Client: The target is 4-carboxymuconolactone decarboxylase from Deinococci.

Target sequence: MSESDARTVLWGRQRERIEDRLRDLDPDLARYVLEFAYGEVYERPGLDLKTKELLACVMLMSLGNPDELKTHLRGALRAGASEEELRETLLFAIPYLGFPRVVGAMQALRELLEARKKER

Starting binder: SREEEKERQIKALVHELVDELEYLFDRILEAAGPAGNDESPAAQAVIGELDASMEEYARRFRAIRA

Co-folded model of the target and the binder:
């Protein structure tokens, strides 16, 4: 991770407020969420955040949750993945997940990328 | 054992909450747009959903541990 941790990349400007809120609600729950979910696994040095987000996209595609898939497609872009890298990642799943699952994911990606073009 | 079952329930709850947080943070960033305007009505509505979710998960966590 460059100069920002994964939570800053994924959570944006609300990061500190939400962390404080979670600690106020229950400090033990906050510790589980912040230290285990975002500290240990996401900070492991073997894969960069971009690669981890690409892996998440494939796993979520296999689980069939299109809203959660779009979340991580955007997360991968925020982590530095190119549009071509996203396309290639989804296409690689065809031998394992079959065409219908991958076609659905490709449509979600297409919609996301078209929205980004209008914002440029 | 009962303690092992509580540990499994806590791990499952934490995973659910992490997934919910990731989903809602993404929605906040999208609603705030490139300028990062998280004071807009759209972003604030999602922030409200996030706060409500954290309260519900904290309640469930405490119930497992009780």
């Amino acid at each position: 991770m460059s100069e920002s941790d994964a939570r800053t990349v994924l959570w944006g400007r609300q990061r500190e407020r939400i962390e404080d809120r979670l600690r106020d609600l229950d400090p033990d729950l906050a510790r589980y969420v912040l230290e285990f979910a975002y500290g240990e696994v996401y900070e492991r040095p073997g894969l960069d955040l971009k690669t981890k987000e690409l892996l998440a996209c494939v796993m979520l595609m296999s689980l069939g949750n299109p809203d959660e898939l779009k979340t991580h497609l955007r997360g991968a872009l925020r982590a530095g993945a190119s549009e071509e890298e996203l396309r290639e990642t989804l296409l690689f799943a065809i031998p394992y997940l079959g065409f219908p699952r991958v076609v659905g994911a490709m449509q979600a990606l297409r919609e996301l990328l078209e929205a980004r073009k209008k914002e440029r | 054992s009962r303690e092992e079952e509580k540990e499994r329930q806590i791990k499952a709850l934490v995973h659910e909450l992490v997934d919910e947080l990731e989903y809602l943070f993404d929605r906040i960033l999208e609603a705030a747009g490139p300028a990062g305007n998280d004071e807009s009505p759209a972003a604030q509505a999602v922030i409200g959903e996030l706060d409500a979710s954290m309260e519900e998960y904290a309640r469930r966590f405490r119930a497992i541990r009780a």

Consultant: All structures and binding outcomes here are computed predictions, not laboratory measurements.

Client: What does Y23→S in the binder do?

Consultant: Predicted binding is essentially unchanged. In the first helix, tyrosine and serine alike only graze target T71, so there seems little to lose. The starting design remains the baseline.

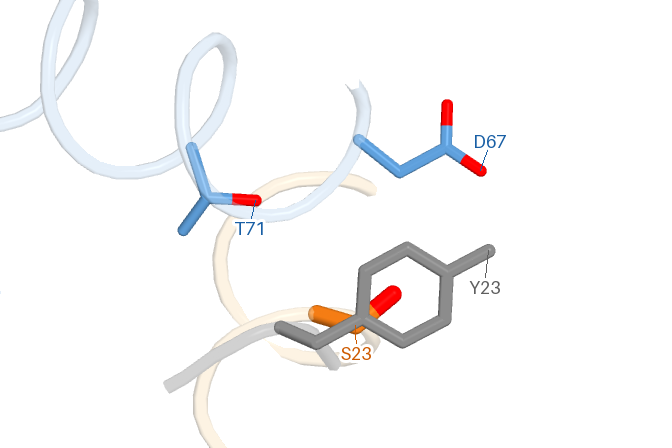
Y23→S near target D67 and T71, with the old side chain gray, the new one orange and target residues blue. In every panel, a dashed line is a polar contact in that particular model; the text goes by what most predictions agree on, which may be fewer bonds.

Client: How about D26→W + L50→F?

Consultant: The pair is predicted to impair binding and is dropped. Binder D26 forms salt bridges with target R74 and R78, while L50 in the second helix meets target I18. The variant cannot be placed reliably; lost charge pairing or added bulk could be responsible.

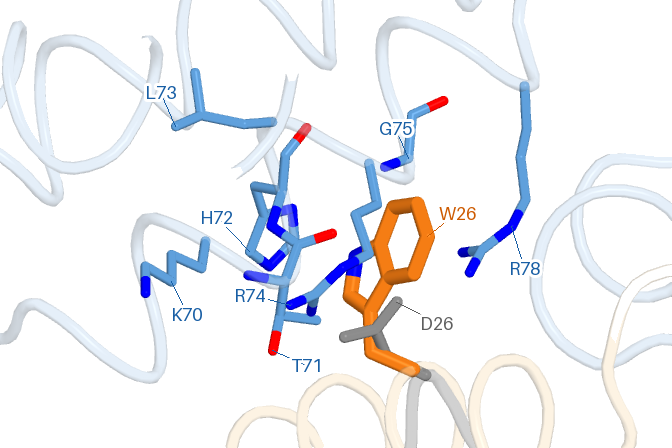
D26→W overlaid on the earlier pose, near target T71, R74 and R78.

Client: And V18→W + P34→Y?

Consultant: Predicted binding is reduced, so the baseline stands. Binder V18 rests against target A37 and Y38, whereas P34, in the binder's loop, has no steady partner. Tryptophan may be too large, but there is no dependable model of the complex, and neither substitution is isolated.

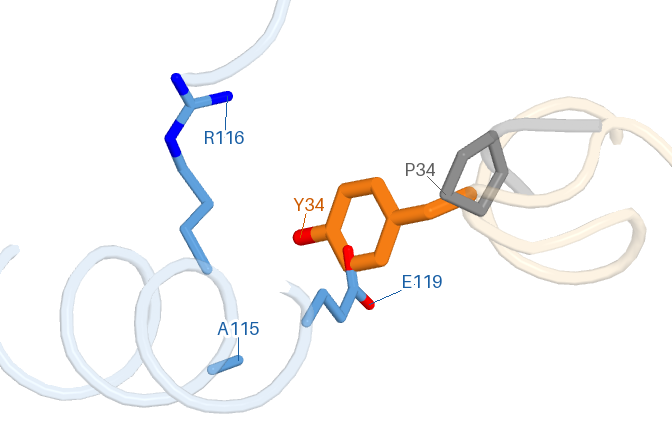
P34→Y overlaid on the earlier pose, near target A115, R116 and E119.

Client: What about E55→D in the second helix?

Consultant: It leaves predicted binding about the same and is not kept. The shorter acid retains the salt bridge to target R21 but loses target L25. Binder A58 picks up that leucine, perhaps compensating.

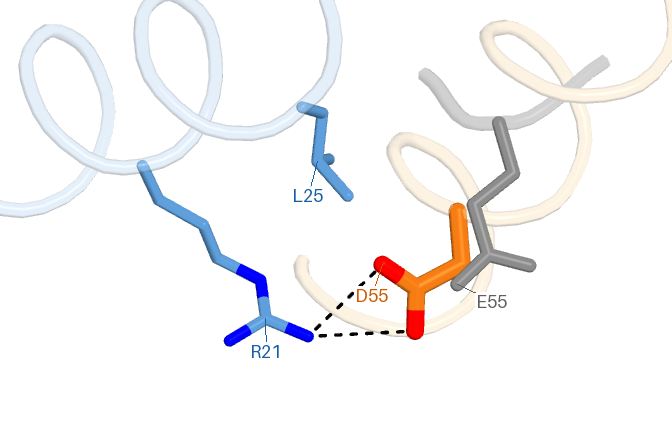
E55→D beside target R21 and L25.

Client: What happens with H15→F + E39→D?

Consultant: This design is predicted to strengthen binding and becomes the baseline. In the first helix, H15 has no steady contact, but phenylalanine settles against target F36, A37 and V41. Binder E7 and K11 also gain contacts with target Y32 and F36, respectively, though some packing is lost elsewhere. Loop position 39 stays unengaged. Covering the hydrophobic patch is the likelier explanation, although neither substitution appears alone.

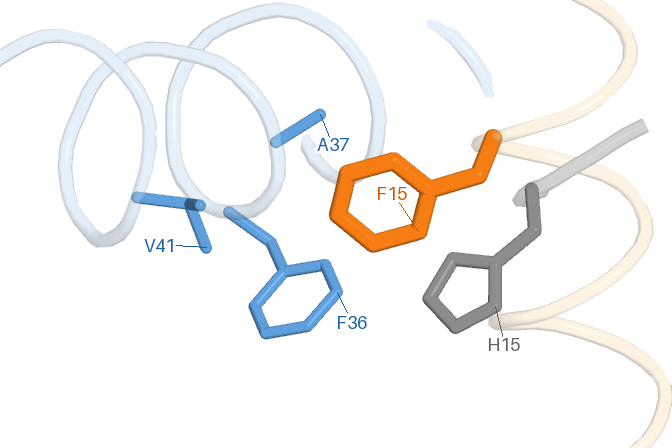
H15→F beside target F36, A37 and V41.

Client: From there, what does E22→Q do?

Consultant: Predicted binding holds level, and E22 stays. This first-helix glutamate hydrogen-bonds to target Y38 and H72 but lies near the target's negative E53. Glutamine keeps a contact with target L10 while shedding both the bonds and the repulsion, which may cancel out.

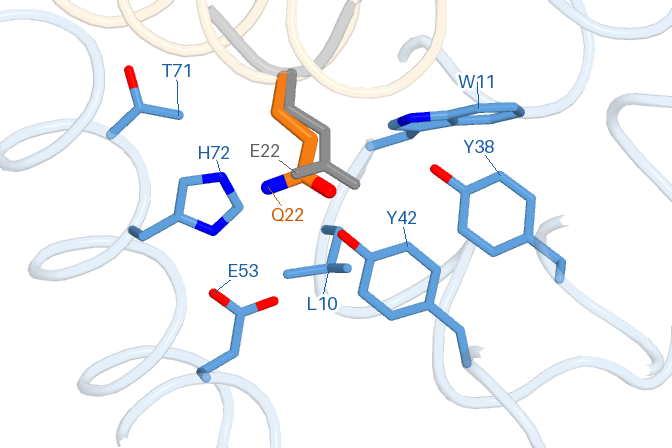
E22→Q among target L10, Y38, E53 and H72.

Client: And E22→K + A58→F?

Consultant: Together they are predicted to weaken binding greatly, and both are discarded. Lysine reverses the charge beside target Y38 and H72, while phenylalanine enlarges a second-helix residue that just brushes target L25 and L29. No reliable arrangement emerges, so the cause stays uncertain.

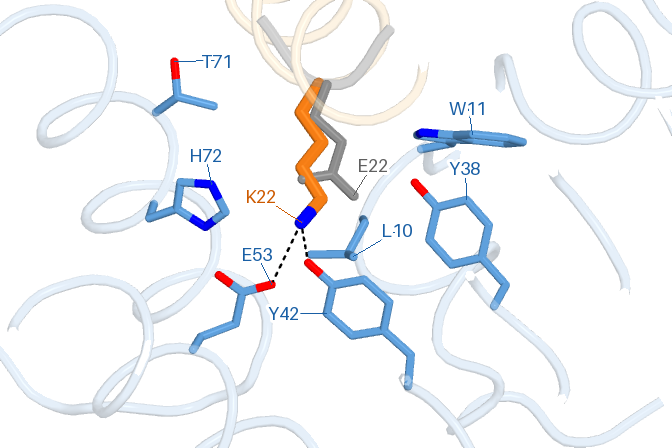
E22→K among target Y38, E53 and H72.

Client: What about E22→F alone?

Consultant: Predicted binding is about unchanged, so the baseline holds. The ring trades hydrogen bonds for packing against target Y38, Y42 and H72, while binder E7 and K11 lose their contacts. This site apparently accepts aromatic as well as polar side chains.

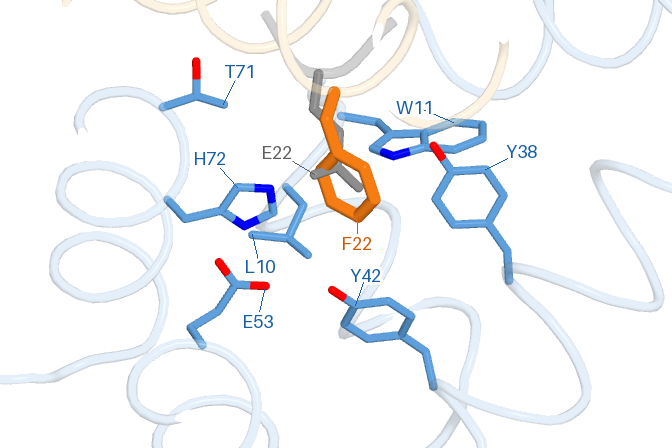
E22→F among target Y38, Y42 and H72.

Client: And E55→F?

Consultant: There is no appreciable change in predicted binding, and E55 stays. Phenylalanine keeps the contact with target L25 but gives up the salt bridge to target R21. Aspartate does the reverse, suggesting that neither interaction is essential by itself.

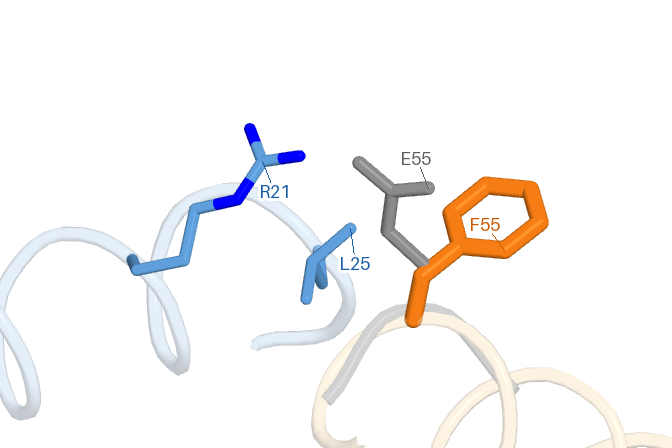
E55→F beside target R21 and L25.

Client: How does I10→Y + L17→M fare?

Consultant: Predicted binding is sharply reduced, and the pair is set aside. In the baseline's first helix, I10 lies against target Y32, and L17 against target L29. A larger ring and a more flexible chain may fit that surface poorly, but the variant's placement is too uncertain to tell.

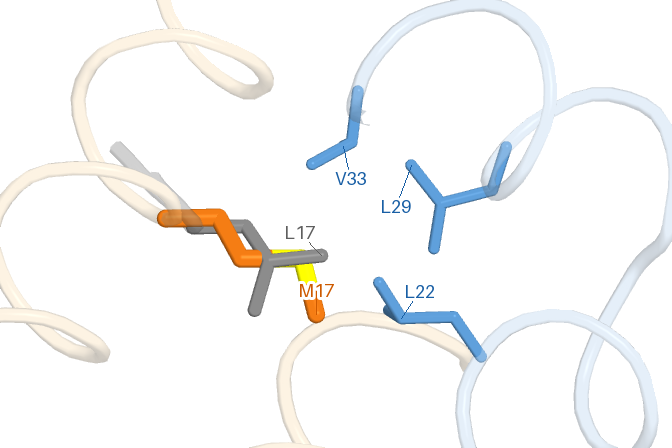
L17→M near target L22, L29 and V33.

Client: What does D26→E do?

Consultant: Predicted binding stays much the same, so D26 is retained. Aspartate pairs with target R74 and R78, while glutamate pairs only with R74. Keeping a negative charge there may matter more than engaging both arginines.

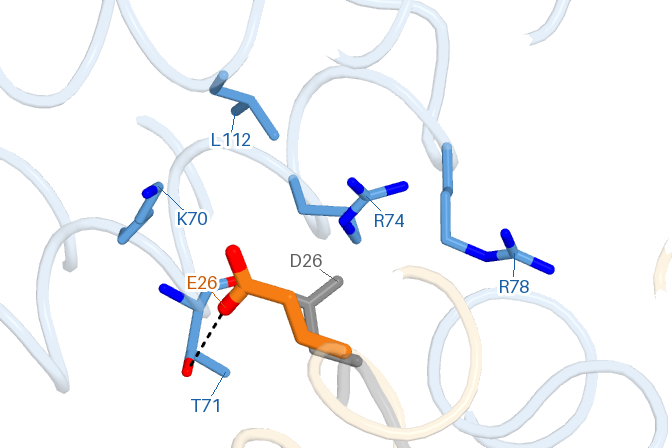
D26→E near target T71, R74 and R78.

Client: And V14→F + I47→P?

Consultant: This design is predicted to diminish binding severely and goes no further. Binder V14 nestles against target Y32 and V33, while binder I47 only skims target Q14 and R17. Phenylalanine could crowd the interface and proline could disrupt the second helix, but no trustworthy structure settles it.

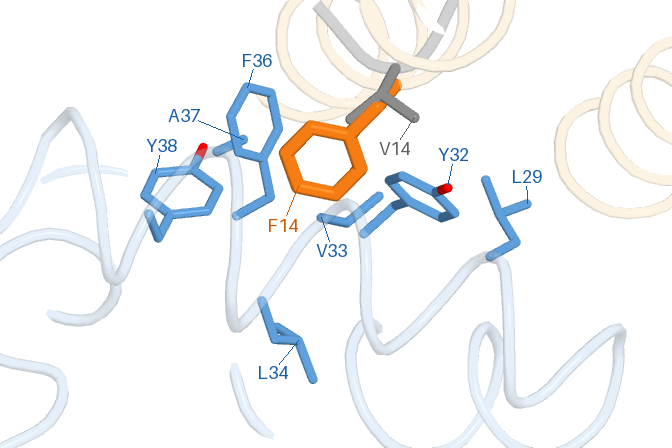
V14→F overlaid on the earlier pose, near target Y32, V33 and F36.

Client: What about K11→V in the first helix?

Consultant: Predicted binding is effectively unchanged, and K11 stays. Lysine lies along target F36, which the shorter valine hardly reaches, and binder E7 loses its hold on target Y32. Those contacts appear dispensable.

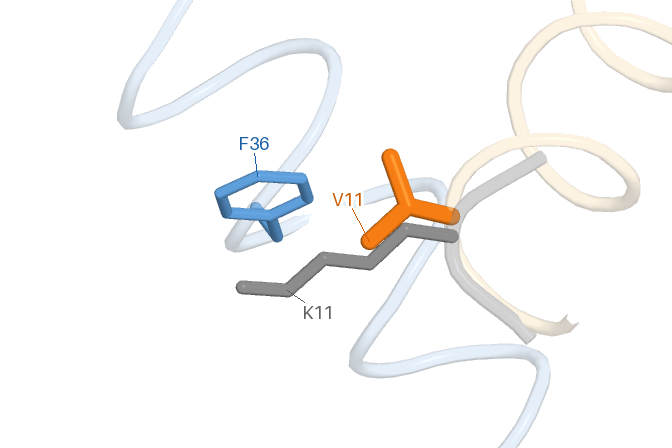
K11→V beside target F36.

Client: How about V14→L + D19→R?

Consultant: The pair makes little difference to predicted binding and is not adopted. Arginine turns a like-charge encounter with target E68 into a salt bridge. However, leucine keeps target Y32 while losing V33, and binder E7 and I10 disengage from that tyrosine. Gains and losses may offset each other.

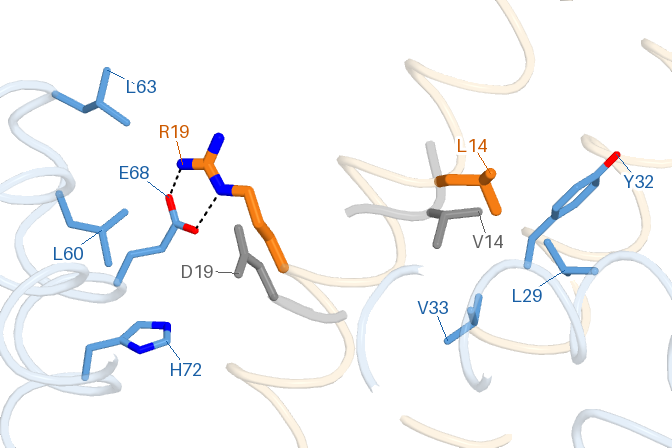
V14→L + D19→R near target Y32, V33 and E68.

Client: And K11→L?

Consultant: Predicted binding again holds steady, leaving the baseline in place. Leucine keeps target F36 and adds Y32, but binder E7 loses its hydrogen bond and packing there, which looks like an even exchange.

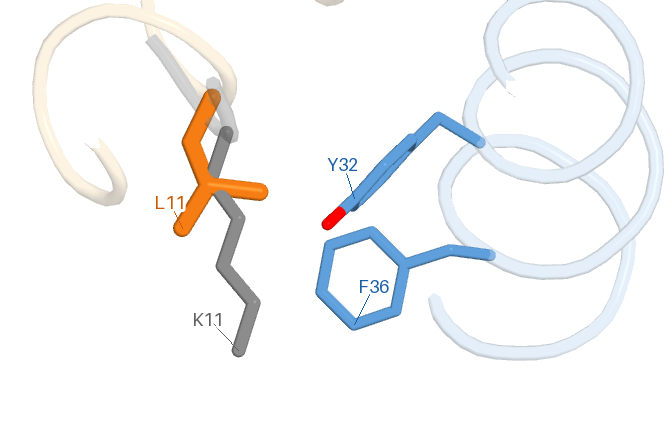
K11→L beside target Y32 and F36.

Client: What does D19→L do?

Consultant: It is predicted to improve binding and joins the baseline. In the first helix, aspartate sits close to the target's acidic E68, whereas leucine is neutral and makes only glancing contact. Relief of repulsion is a plausible reason, though packing also shifts elsewhere. Arginine removes that repulsion too, but its companion substitution may mask any benefit.

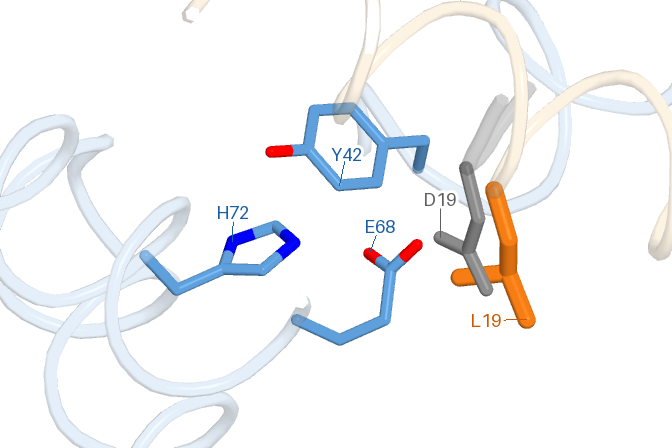
D19→L near target Y42, E68 and H72.

Client: And F25→V?

Consultant: This substitution is predicted to boost binding and is carried forward. Phenylalanine in the first helix contacts target W11, Q14 and I18; valine keeps W11 and Q14. Binder I28 now meets target Q14, and binder D38 forms a salt bridge with target R13, although some contacts with target R78 and a backbone hydrogen bond to R13 disappear. The smaller side chain may let its neighbors settle more favorably.

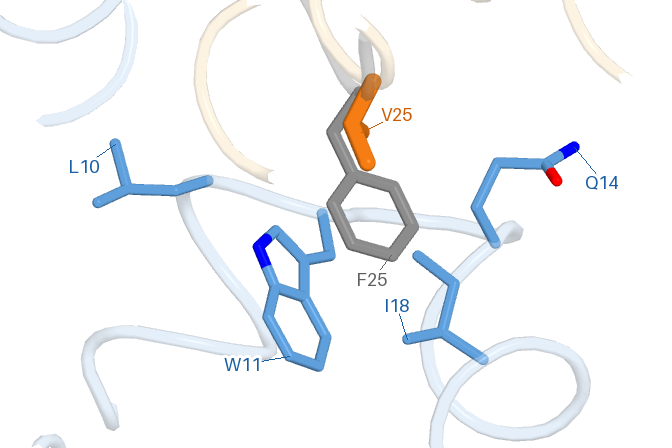
F25→V among target W11, Q14 and I18.

Client: Which design ranks best overall?

Consultant: The one carrying H15→F + D19→L + F25→V + E39→D. Its predicted binding is greatly improved over the start, and its interface is modelled with confidence.

Final binder: SREEEKERQIKALVFELVLELEYLVDRILEAAGPAGNDDSPAAQAVIGELDASMEEYARRFRAIRA

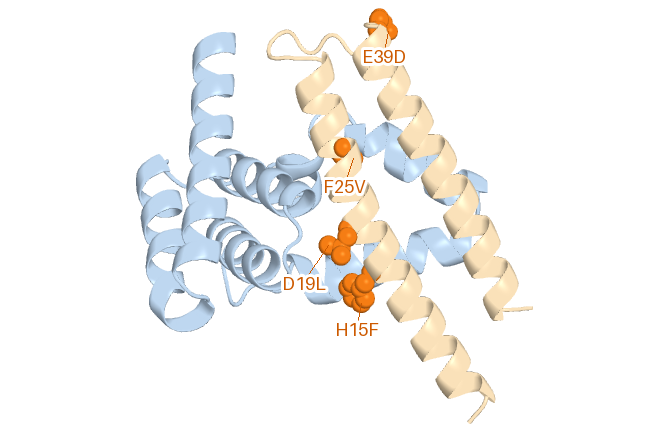
The final complex, with the target pale blue, the binder pale orange and side chains that differ from the start as orange spheres.

Client: So what does this target want from a binder?

Consultant: The predictions favor a hydrophobic first-helix face, with aliphatic I10, V14, L17 and V18 against target L29, Y32, V33 and Y38, and an aromatic ring at 15 over target F36 and A37. They prefer neutral leucine to aspartate at 19, near target E68, and compact valine to phenylalanine at 25, beside target W11 and Q14. On the second helix, binder L50, M54 and F61 cover target I18, L22 and L29.

Around that core, the models pair binder acids with target arginines: D26 with R74 and R78, D38 with R13, and D51 with R17. Binder positions 11, 22, 23 and 55 tolerate each lone substitution tried.

The predictions argue against bulky aromatics at binder positions 10, 14, 18, 26, 50 and 58, and against proline within the second helix. Those warnings all come from paired substitutions with uncertain structures, so they are cautions rather than verdicts on any single residue.